A binding site made mostly of loops and rich in tryptophan poses a twofold problem: its broad rings need cover from water, while its exposed backbone needs hydrogen-bond partners. Here that site belonged to a Lactobacillus peptidase C39-like domain-containing protein, and the binder was a nanobody. All structures and outcomes were computed, and none was tested by experiment.

Target sequence: MNGHKYYFAANSHMLKGVQKVGKSSYLLSKSGKLQTGLKKYGRCWYFGNKQGKLQTGLKKVKKSTYNYFSPKTFRKYFKNVNTKKAYYWVSKKSGKVTGIRLNAAPIGQRPLVTGCKIVAATMMINYAGKKINKYQAAAATPRSSNPKLGFIGNPYSWSGTWIAPSGLARLVQKYLGRYKIMTGASLSALKKQVFSGHPVVTWVSWVDNFPNHALLLTGYNKSRIYYNDPWTGKKSSMTSSTFWNHYARLTWLGGNHRALSY

Starting nanobody: EVQLVESGGGLVQAGGSLGLSCSASGLTVSGYYNGWYRQAPGKQREFVARIVPRDTAYYADTVKGRFTISRDNAKNTVYLQMNSLKPEDTAVYYCSSNNVDTGEYWGQGTLVTVSS

A model of the two together, with the target as the first chain:
Amino acid sequence: MNGHKYYFAANSHMLKGVQKVGKSSYLLSKSGKLQTGLKKYGRCWYFGNKQGKLQTGLKKVKKSTYNYFSPKTFRKYFKNVNTKKAYYWVSKKSGKVTGIRLNAAPIGQRPLVTGCKIVAATMMINYAGKKINKYQAAAATPRSSNPKLGFIGNPYSWSGTWIAPSGLARLVQKYLGRYKIMTGASLSALKKQVFSGHPVVTWVSWVDNFPNHALLLTGYNKSRIYYNDPWTGKKSSMTSSTFWNHYARLTWLGGNHRALSY
Amino acid sequence: EVQLVESGGGLVQAGGSLGLSCSASGLTVSGYYNGWYRQAPGKQREFVARIVPRDTAYYADTVKGRFTISRDNAKNTVYLQMNSLKPEDTAVYYCSSNNVDTGEYWGQGTLVTVSS
């Protein structure tokens, strides 16, 4: 009992296992000691914060390792998890989360024939919790002959050309109050951003036969990149190496590796 | 210094043809979007055509099927072949080039007059 917290029922019996105390749940050892961190009890694993409060959902349990804990039972998952916000790939052996796919609703860009970046940002803004449509997004997107400042031309016609991340960031700023320019990002940096729960608008070449296109990066696993394509209006995927080639190949317009998140 | 210089404008009868050229210096056209725009007196500048890598071309609906944009990367020159010309094609024609680093460059324009 010294140096450890113990809990007793009203009848003075020492409490063990998963116990609800007030609004929170806790793990008590077989000797009744309050547990913190990642701990095994029986055949299951649990994760308590510094105060012993059992955690749920996606949690960092040590450097470079994430686990997923059930909202109902607080148990560590050893299988894939489907939630309203995201799908998680989970190792059956270790329970390590190895991939994610954010459940961002796809939006088709028509009638914005050249508006792929605007519509990819629209999907991202909606996922972040602000409801807008592609027409509101097009109206709010700055226009400029300089793509760093705004969209060149009319996104509803072939007079439209494109917009760079800094120009598109102004649309994101308007609705979310923040943005993250990720130009220069490695594939690893893009994956890390998505894993944090933030989709990424990526500039790509020669997807859907466009020399300059945009995809909303929504997820990855060990082998594939998942995205929403504003041209098709659908969720899709490609291998990580194929995605990297399309993302890295857009070099003839000055610079490359263009990305925008929040 | 970047310069875009149009040439080939002039007077032509309706139904006729005319070829425009845009010579570029201070940039390499293959690294840019290259386009043609036009402006009739008292009207706003409007898009005509654009060419991008692999010679993919885009056109305004009003010129599709009559105009052809092309590019010679070795000569650093962009072309606009205009066929079946109409009086409403009368305008000053401008070439343009853009990328993310520089924004948009414009030529001085070349006048095309199509008589009825």
């Amino acid at each position: 009992m010294n140096g450890h917290k113990y809990y007793f029922a009203a009848n003075s019996h020492m409490l063990k296992g998963v116990q609800k105390v007030g609004k929170s749940s806790y793990l008590l050892s077989k000797s009744g000691k309050l547990q913190t961190g990642l701990k095994k009890y029986g055949r299951c694993w649990y994760f308590g914060n510094k105060q012993g409060k059992l955690q749920t959902g996606l949690k960092k349990v040590k450097k470079s390792t994430y686990n997923y804990f059930s909202p109902k039972t607080f148990r560590k998952y050893f299988k894939n998890v489907n939630t309203k916000k995201a799908y998680y790939w989970v190792s059956k052996k270790s329970g390590k989360v190895t991939g994610i796919r954010l459940n961002a609703a796809p939006i088709g860009q028509r009638p914005l024939v050249t508006g792929c970046k605007i519509v990819a940002a629209t999907m991202m803004i909606n996922y972040a919790g602000k409801k807008i449509n592609k027409y509101q997004a097009a109206a709010a997107t700055p226009r400029s002959s300089n793509p760093k400042l705004g969209f060149i031309g009319n996104p509803y016609s072939w007079s439209g050309t494109w917009i760079a991340p800094s120009g598109l960031a102004r649309l994101v700023q308007k609705y979310l109050g923040r943005y993250k320019i990720m130009t220069g990002a490695s594939l690893s940096a893009l994956k890390k951003q998505v894993f944090s729960g933030h989709p990424v608008v990526t500039w790509v070449s020669w997807v859907d036969n466009f020399p300059n296109h945009a995809l909303l990066l929504t997820g990855y696993n060990k082998s594939r990149i998942y995205y929403n394509d504003p041209w098709t209006g659908k969720k899709s995927s490609m291998t990580s190496s194929t995605f990297w080639n399309h993302y890295a190949r857009l070099t003839w317009l000055g610079g490359n590796h263009r990305a925008l998140s929040y | 210094e970047v310069q875009l210089v149009e040439s080939g404008g002039g007077l032509v009868q309706a139904g006729g043809s005319l070829g425009l050229s845009c010579s570029a210096s201070g940039l390499t056209v293959s690294g840019y979007y290259n386009g043609w725009y036009r402006q009739a007196p008292g009207k706003q500048r409007e898009f005509v055509a654009r060419i991008v890598p692999r010679d993919t071309a885009y056109y305004a609906d009003t010129v599709k099927g009559r105009f052809t944009i092309s590019r010679d990367n070795a000569k650093n020159t962009v072309y606009l072949q205009m066929n079946s010309l109409k009086p409403e094609d009368t305008a000053v024609y401008y070439c343009s080039s853009n990328n993310v680093d520089t924004g948009e460059y414009w030529g001085q324009g070349t006048l095309v007059t199509v008589s009825s």

Numbering runs sequentially along each chain, without an antibody scheme. Each step was compared with the baseline, the best design up to then.

The predicted grip of the N98D, V100F variant loosened greatly, and the baseline stayed. In CDR3, N98 had hydrogen-bonded to target W162, while V100 lay against that ring and paired backbones with target L253. Without a reliable pose, neither change could be singled out.

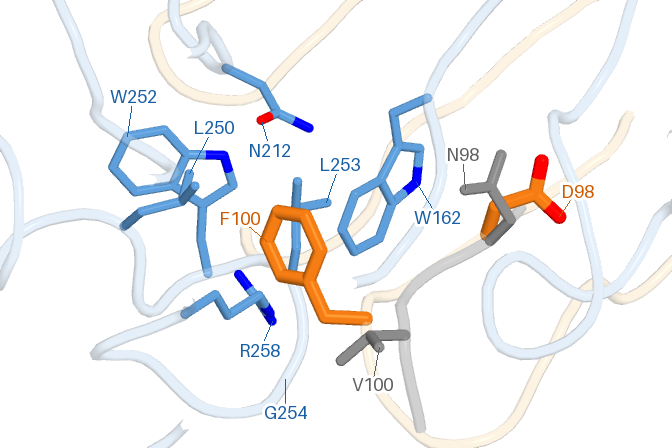
V100F and N98D laid onto the earlier pose near target W162 and L253, with old side chains gray, new ones orange and target residues blue. In every panel, a dashed line is a polar contact in that particular model; the discussion ignores those that don't recur across predictions.

For G31S, Y33F and G103E, predicted binding was far lower, with no trustworthy pose. Both glycines had only grazed the target, but Y33 in CDR1 had packed on target T161, W162 and L253 and hydrogen-bonded to N212. Losing its hydroxyl was a plausible cost.

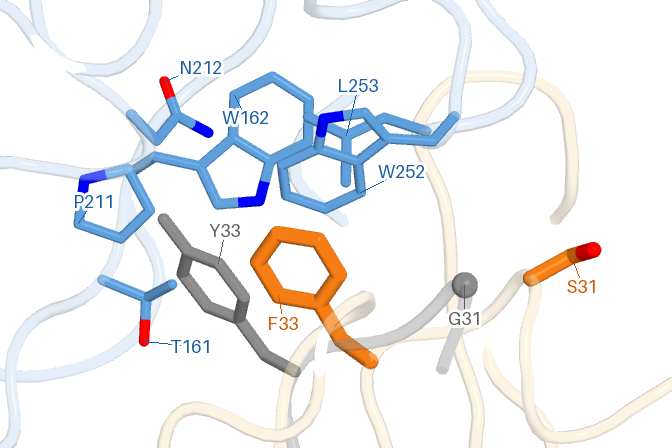
Y33F and G31S near target T161, N212 and W252.

Edited by Y32S, Y33F and T56N, the binder was expected to bind much less strongly, and its placement was uncertain. Y32 and CDR2's T56 had been marginal contacts, so suspicion again fell on the Y33 hydroxyl.

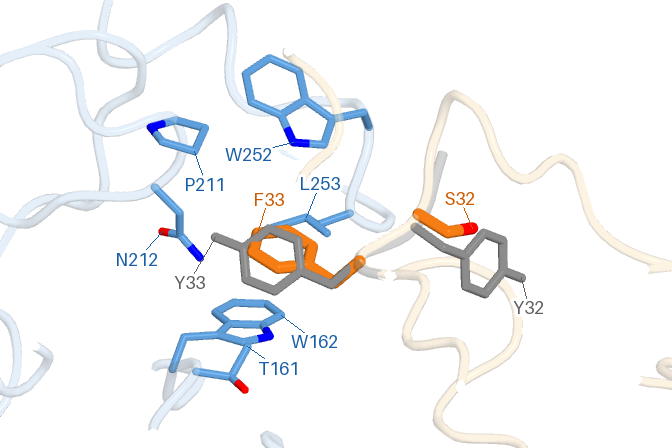
Y33F and Y32S laid onto the earlier pose near target N212 and W252.

Where V100E and G103M were made, predicted affinity fell sharply and no dependable pose emerged. V100 had nestled against target K148, W162, G254 and R258. Despite the positive neighbors, a carboxylate may have been costly to bury beside tryptophan.

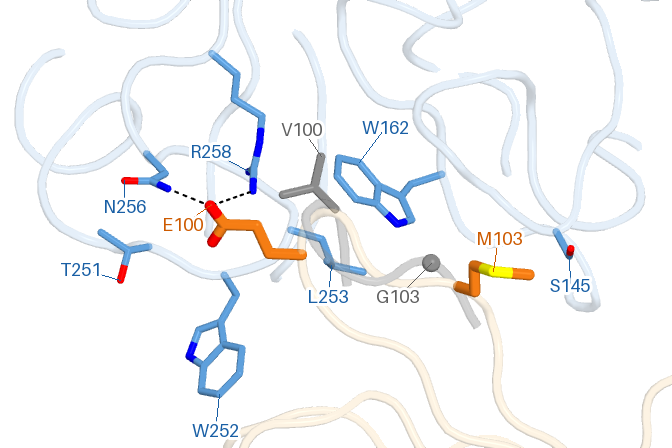
V100E and G103M near target S145, W162 and R258.

The modelled grip of the Y58F, D101W variant loosened. Y58 in CDR2 had rested on target W158, and D101 in CDR3 on target G254. Phenylalanine kept a ring, making tryptophan's bulk the likelier problem, although the pose was too uncertain to tell.

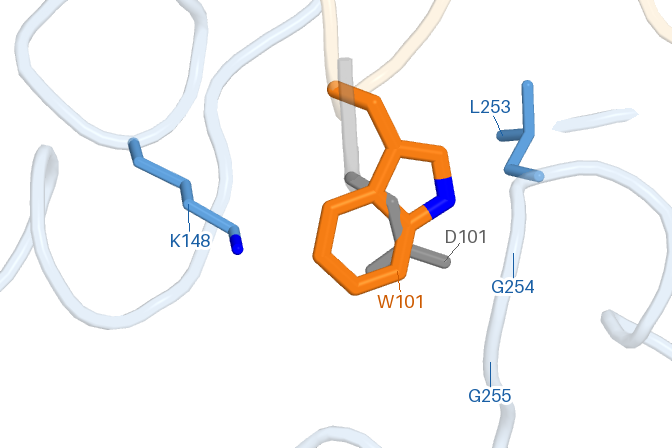
D101W near target K148 and G254.

For G31A and Y33K, computed binding was much lower, without a credible pose. Alanine added only a methyl at the periphery, whereas lysine put a flexible, charged chain where a ring had covered target W162 and L253, probably a poor exchange.

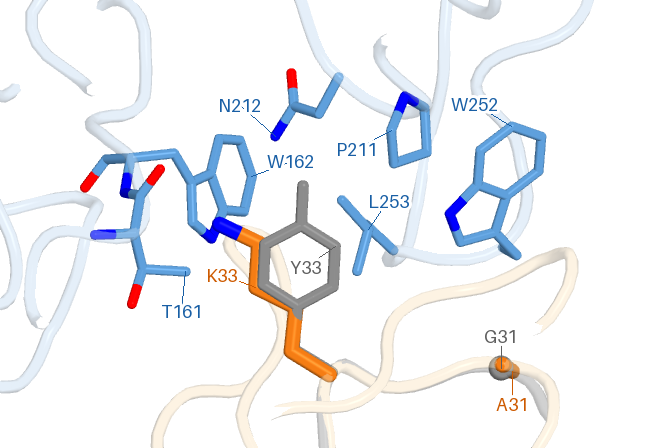
Y33K and G31A laid onto the earlier pose near target W162 and L253.

With R54G and V100P, the binder was predicted to bind far less strongly and found no settled position. Glycine removed the CDR2 side chain lying on target W206, perhaps outweighing any relief of repulsion from target R249. Proline, lacking an amide hydrogen, could have upset the backbone pairing with target L253.

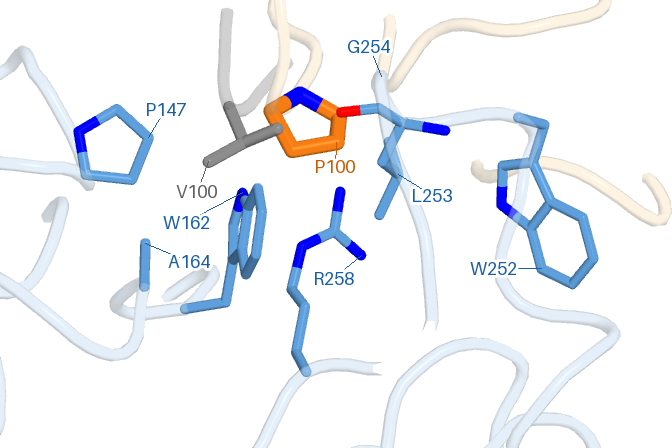
V100P laid onto the earlier pose near target W162 and L253.

Where G31T, Y59F and N99D were made, expected affinity dropped steeply, so the starting design remained the baseline. G31 and Y59 had made little contact, but N99 had leaned on target L253. A charge beside leucine may have been unwelcome, though no reliable pose confirmed this.

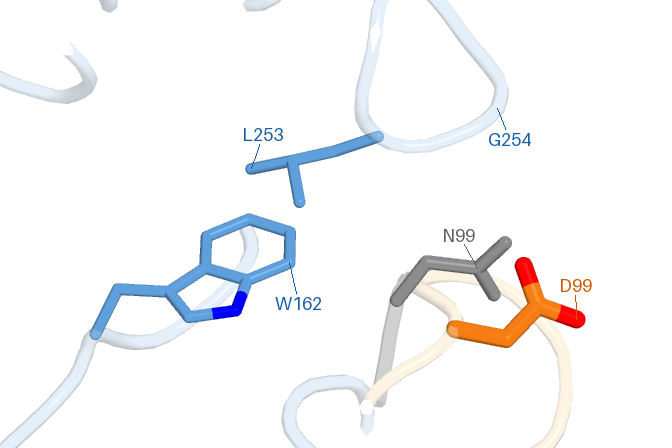
N99D near target L253 and G254.

The predicted grip of the R50K, V100F, E104R variant tightened, and it became the baseline. F100 gave up valine's backbone bond but spread across target W162, W203, N212, L253 and R258, suggesting room for a ring. In CDR2, K50 kept backbone bonds to target W158 and G160 but not S159. In CDR3, R104 only brushed the target, losing E104's backbone bond to target S145. Binder D101 gained a salt bridge with target R258, while Y33 lost its bond to target N212. V100F had also appeared in a losing variant, so context evidently mattered.

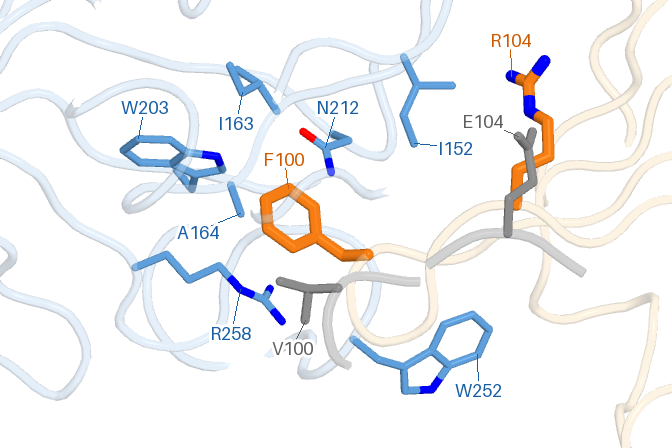
V100F and E104R near target I152, W203 and R258.

For P53W, N98W and F100N, modelled binding was far lower, with no convincing pose. P53 in CDR2 had fitted against target W206 and L253, and N98 against target W162. Tryptophans may have crowded these places, while asparagine removed the F100 ring.

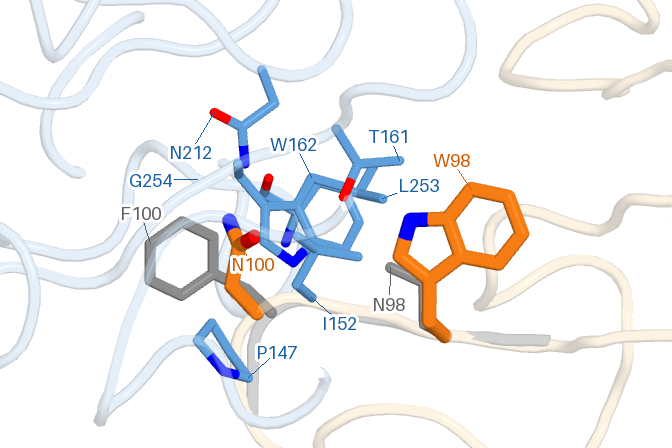
F100N and N98W laid onto the earlier pose near target W162 and L253.

Edited by R54N, Y58S and G103H, the binder was expected to bind much more weakly and could not be placed reliably. R54 and Y58 had covered target W206 and W158, respectively, and shorter polar side chains probably left those rings exposed.

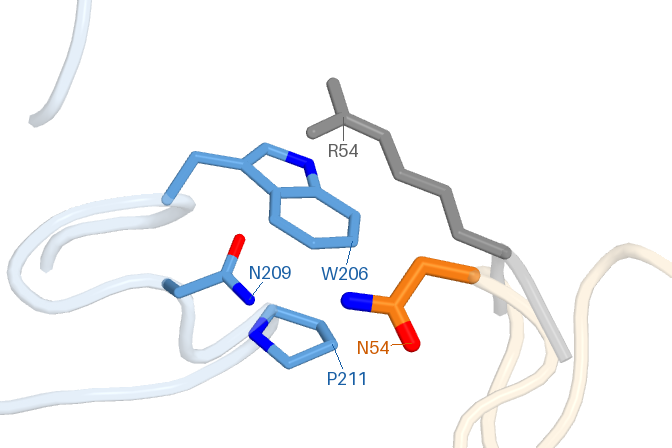
R54N laid onto the earlier pose near target W206 and P211.

Where G31N, K50R and N98D were made, predicted affinity climbed, and all were carried forward. N31 packed on target W252, which glycine had scarcely reached, and D98 lay on target T161 instead of W162. The restored R50 kept lysine's backbone bonds. Meanwhile, binder R104 settled on target I152 and bonded to the S159 backbone, so the gain may have come from a rearranged polar network.

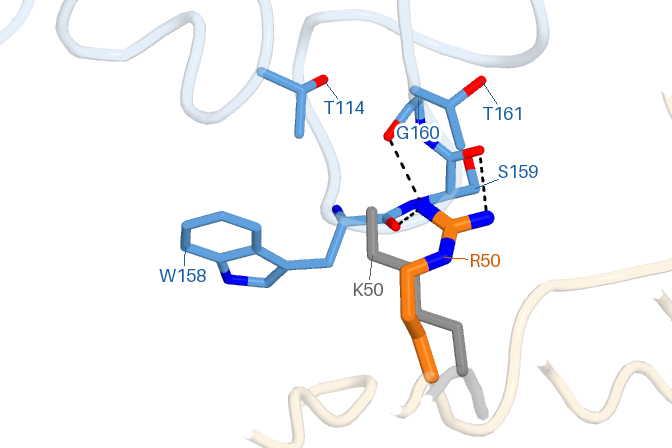
K50R near target W158, S159, G160 and T161.

The computed grip of the N31T, Y32T variant tightened, making it the baseline. T31 kept the packing on target W252, T32 made no lasting contact, and binder R50 gained a hydrogen bond to target T161. The threonines may have helped indirectly by shaping CDR1, since their own contacts did not explain the gain.

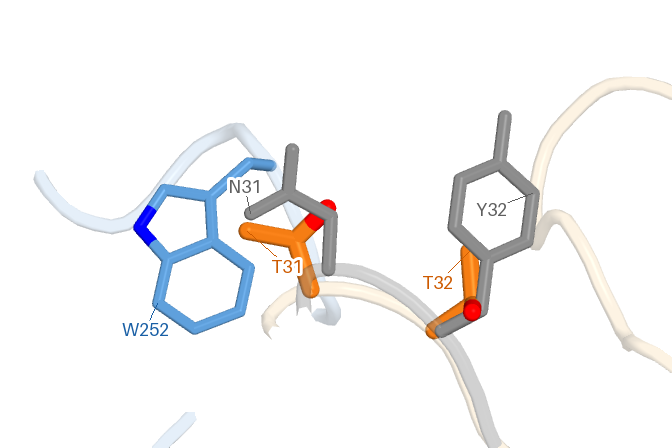
N31T and Y32T near target W252.

For Y33F, V52W and F100Y, predicted binding was lower, and the baseline held. In CDR2, W52 reached beyond valine's contact with target P211 to W158 and F210. Y100 added target N212, G254 and R258 but left W252. F33 retained its packing yet lost tyrosine's bond to the target N212 backbone, which the extra contacts perhaps could not repay.

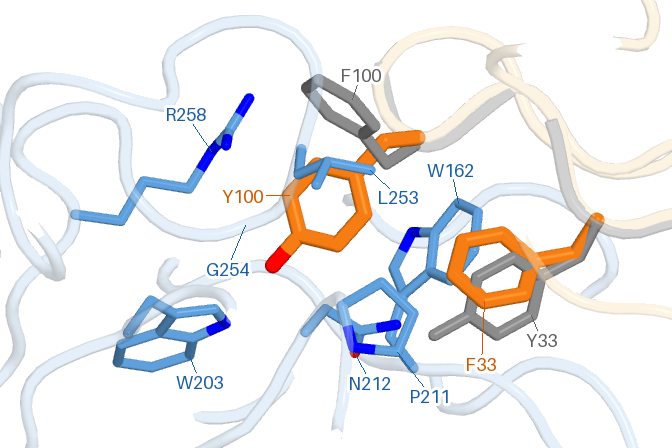
F100Y and Y33F near target W162, N212 and R258.

With R54K and G103I, the binder was predicted to bind far less strongly. K54 still lay on target W206, and I103 hardly met the target. However, binder T31 left target W252, and Y33 and R50 lost their bonds to target N212 and T161. These distant losses suggested a shifted fit, possibly because isoleucine restricted CDR3.

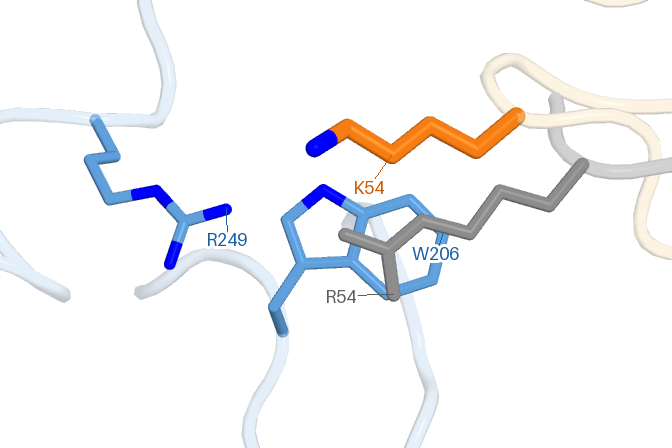
R54K near target W206 and R249.

Where Y33L and D98E were made, modelled affinity fell steeply. E98 preserved the hydrogen bond to target T161, but L33 lost target P211 and the N212 backbone bond. Binder R50 also released target G160 and T161. New F100 packing on target I163, A164 and W203 apparently did not compensate.

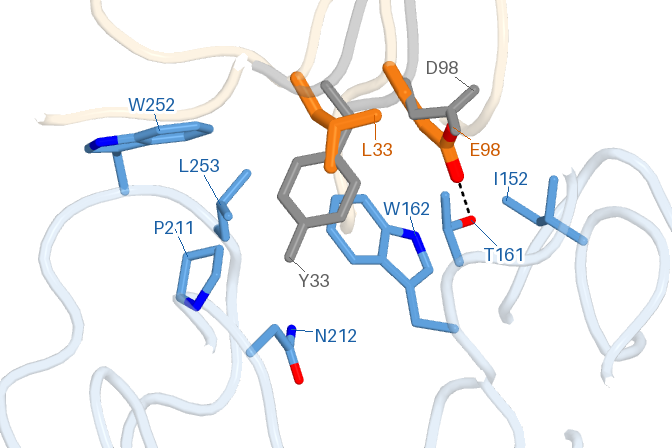
Y33L and D98E near target T161, P211 and N212.

The expected grip of the F100M, D101W, G103F variant loosened greatly, leaving no dependable pose. The changes removed the ring against target W162, W252 and L253, the charge paired with target R258, and a flexible glycine. Any of these could have mattered.

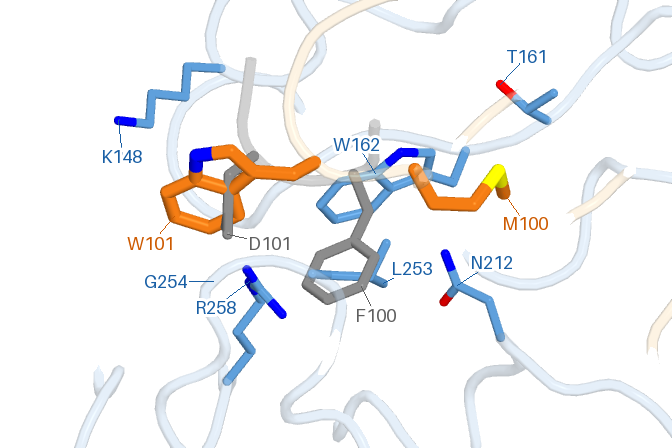
F100M and D101W near target W162, L253 and R258.

The best design overall came from the N31T, Y32T step. It carried G31T, Y32T, N98D, V100F and E104R relative to the start, and was predicted to bind far better, with a confidently modelled interface.

Final nanobody: EVQLVESGGGLVQAGGSLGLSCSASGLTVSTTYNGWYRQAPGKQREFVARIVPRDTAYYADTVKGRFTISRDNAKNTVYLQMNSLKPEDTAVYYCSSDNFDTGRYWGQGTLVTVSS

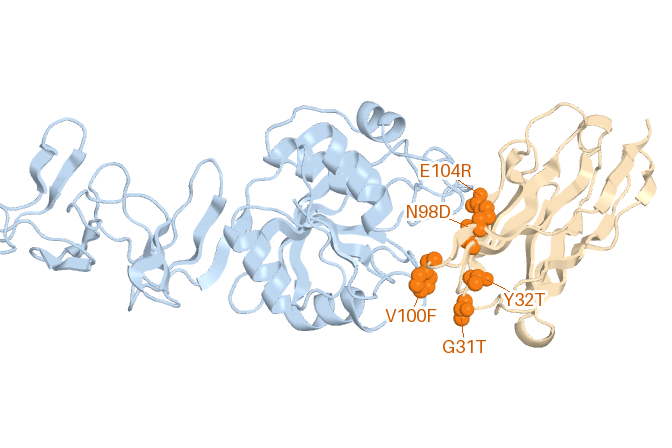
The final complex, with the target pale blue, the binder pale orange and side chains that differ from the start as orange spheres.

For this target, the predictions favored covered rings alongside satisfied polar groups. On the binder, that meant phenylalanine at 100 against target W162, W252 and L253, and tyrosine at 33 bonding to the target N212 backbone. F47 and Y58 covered target W158, P53 and R54 covered W206, and T31 met W252. The polar network used arginines at 50 and 104 and aspartate at 98 around target W158 to T161, with D101 facing target R258.

The predictions disfavored replacing Y33, R54 or D101, shortening Y58, enlarging G103, or putting a small polar, acidic or proline residue at 100. Because every step combined changes, these remained patterns across variants, with no single change proven responsible.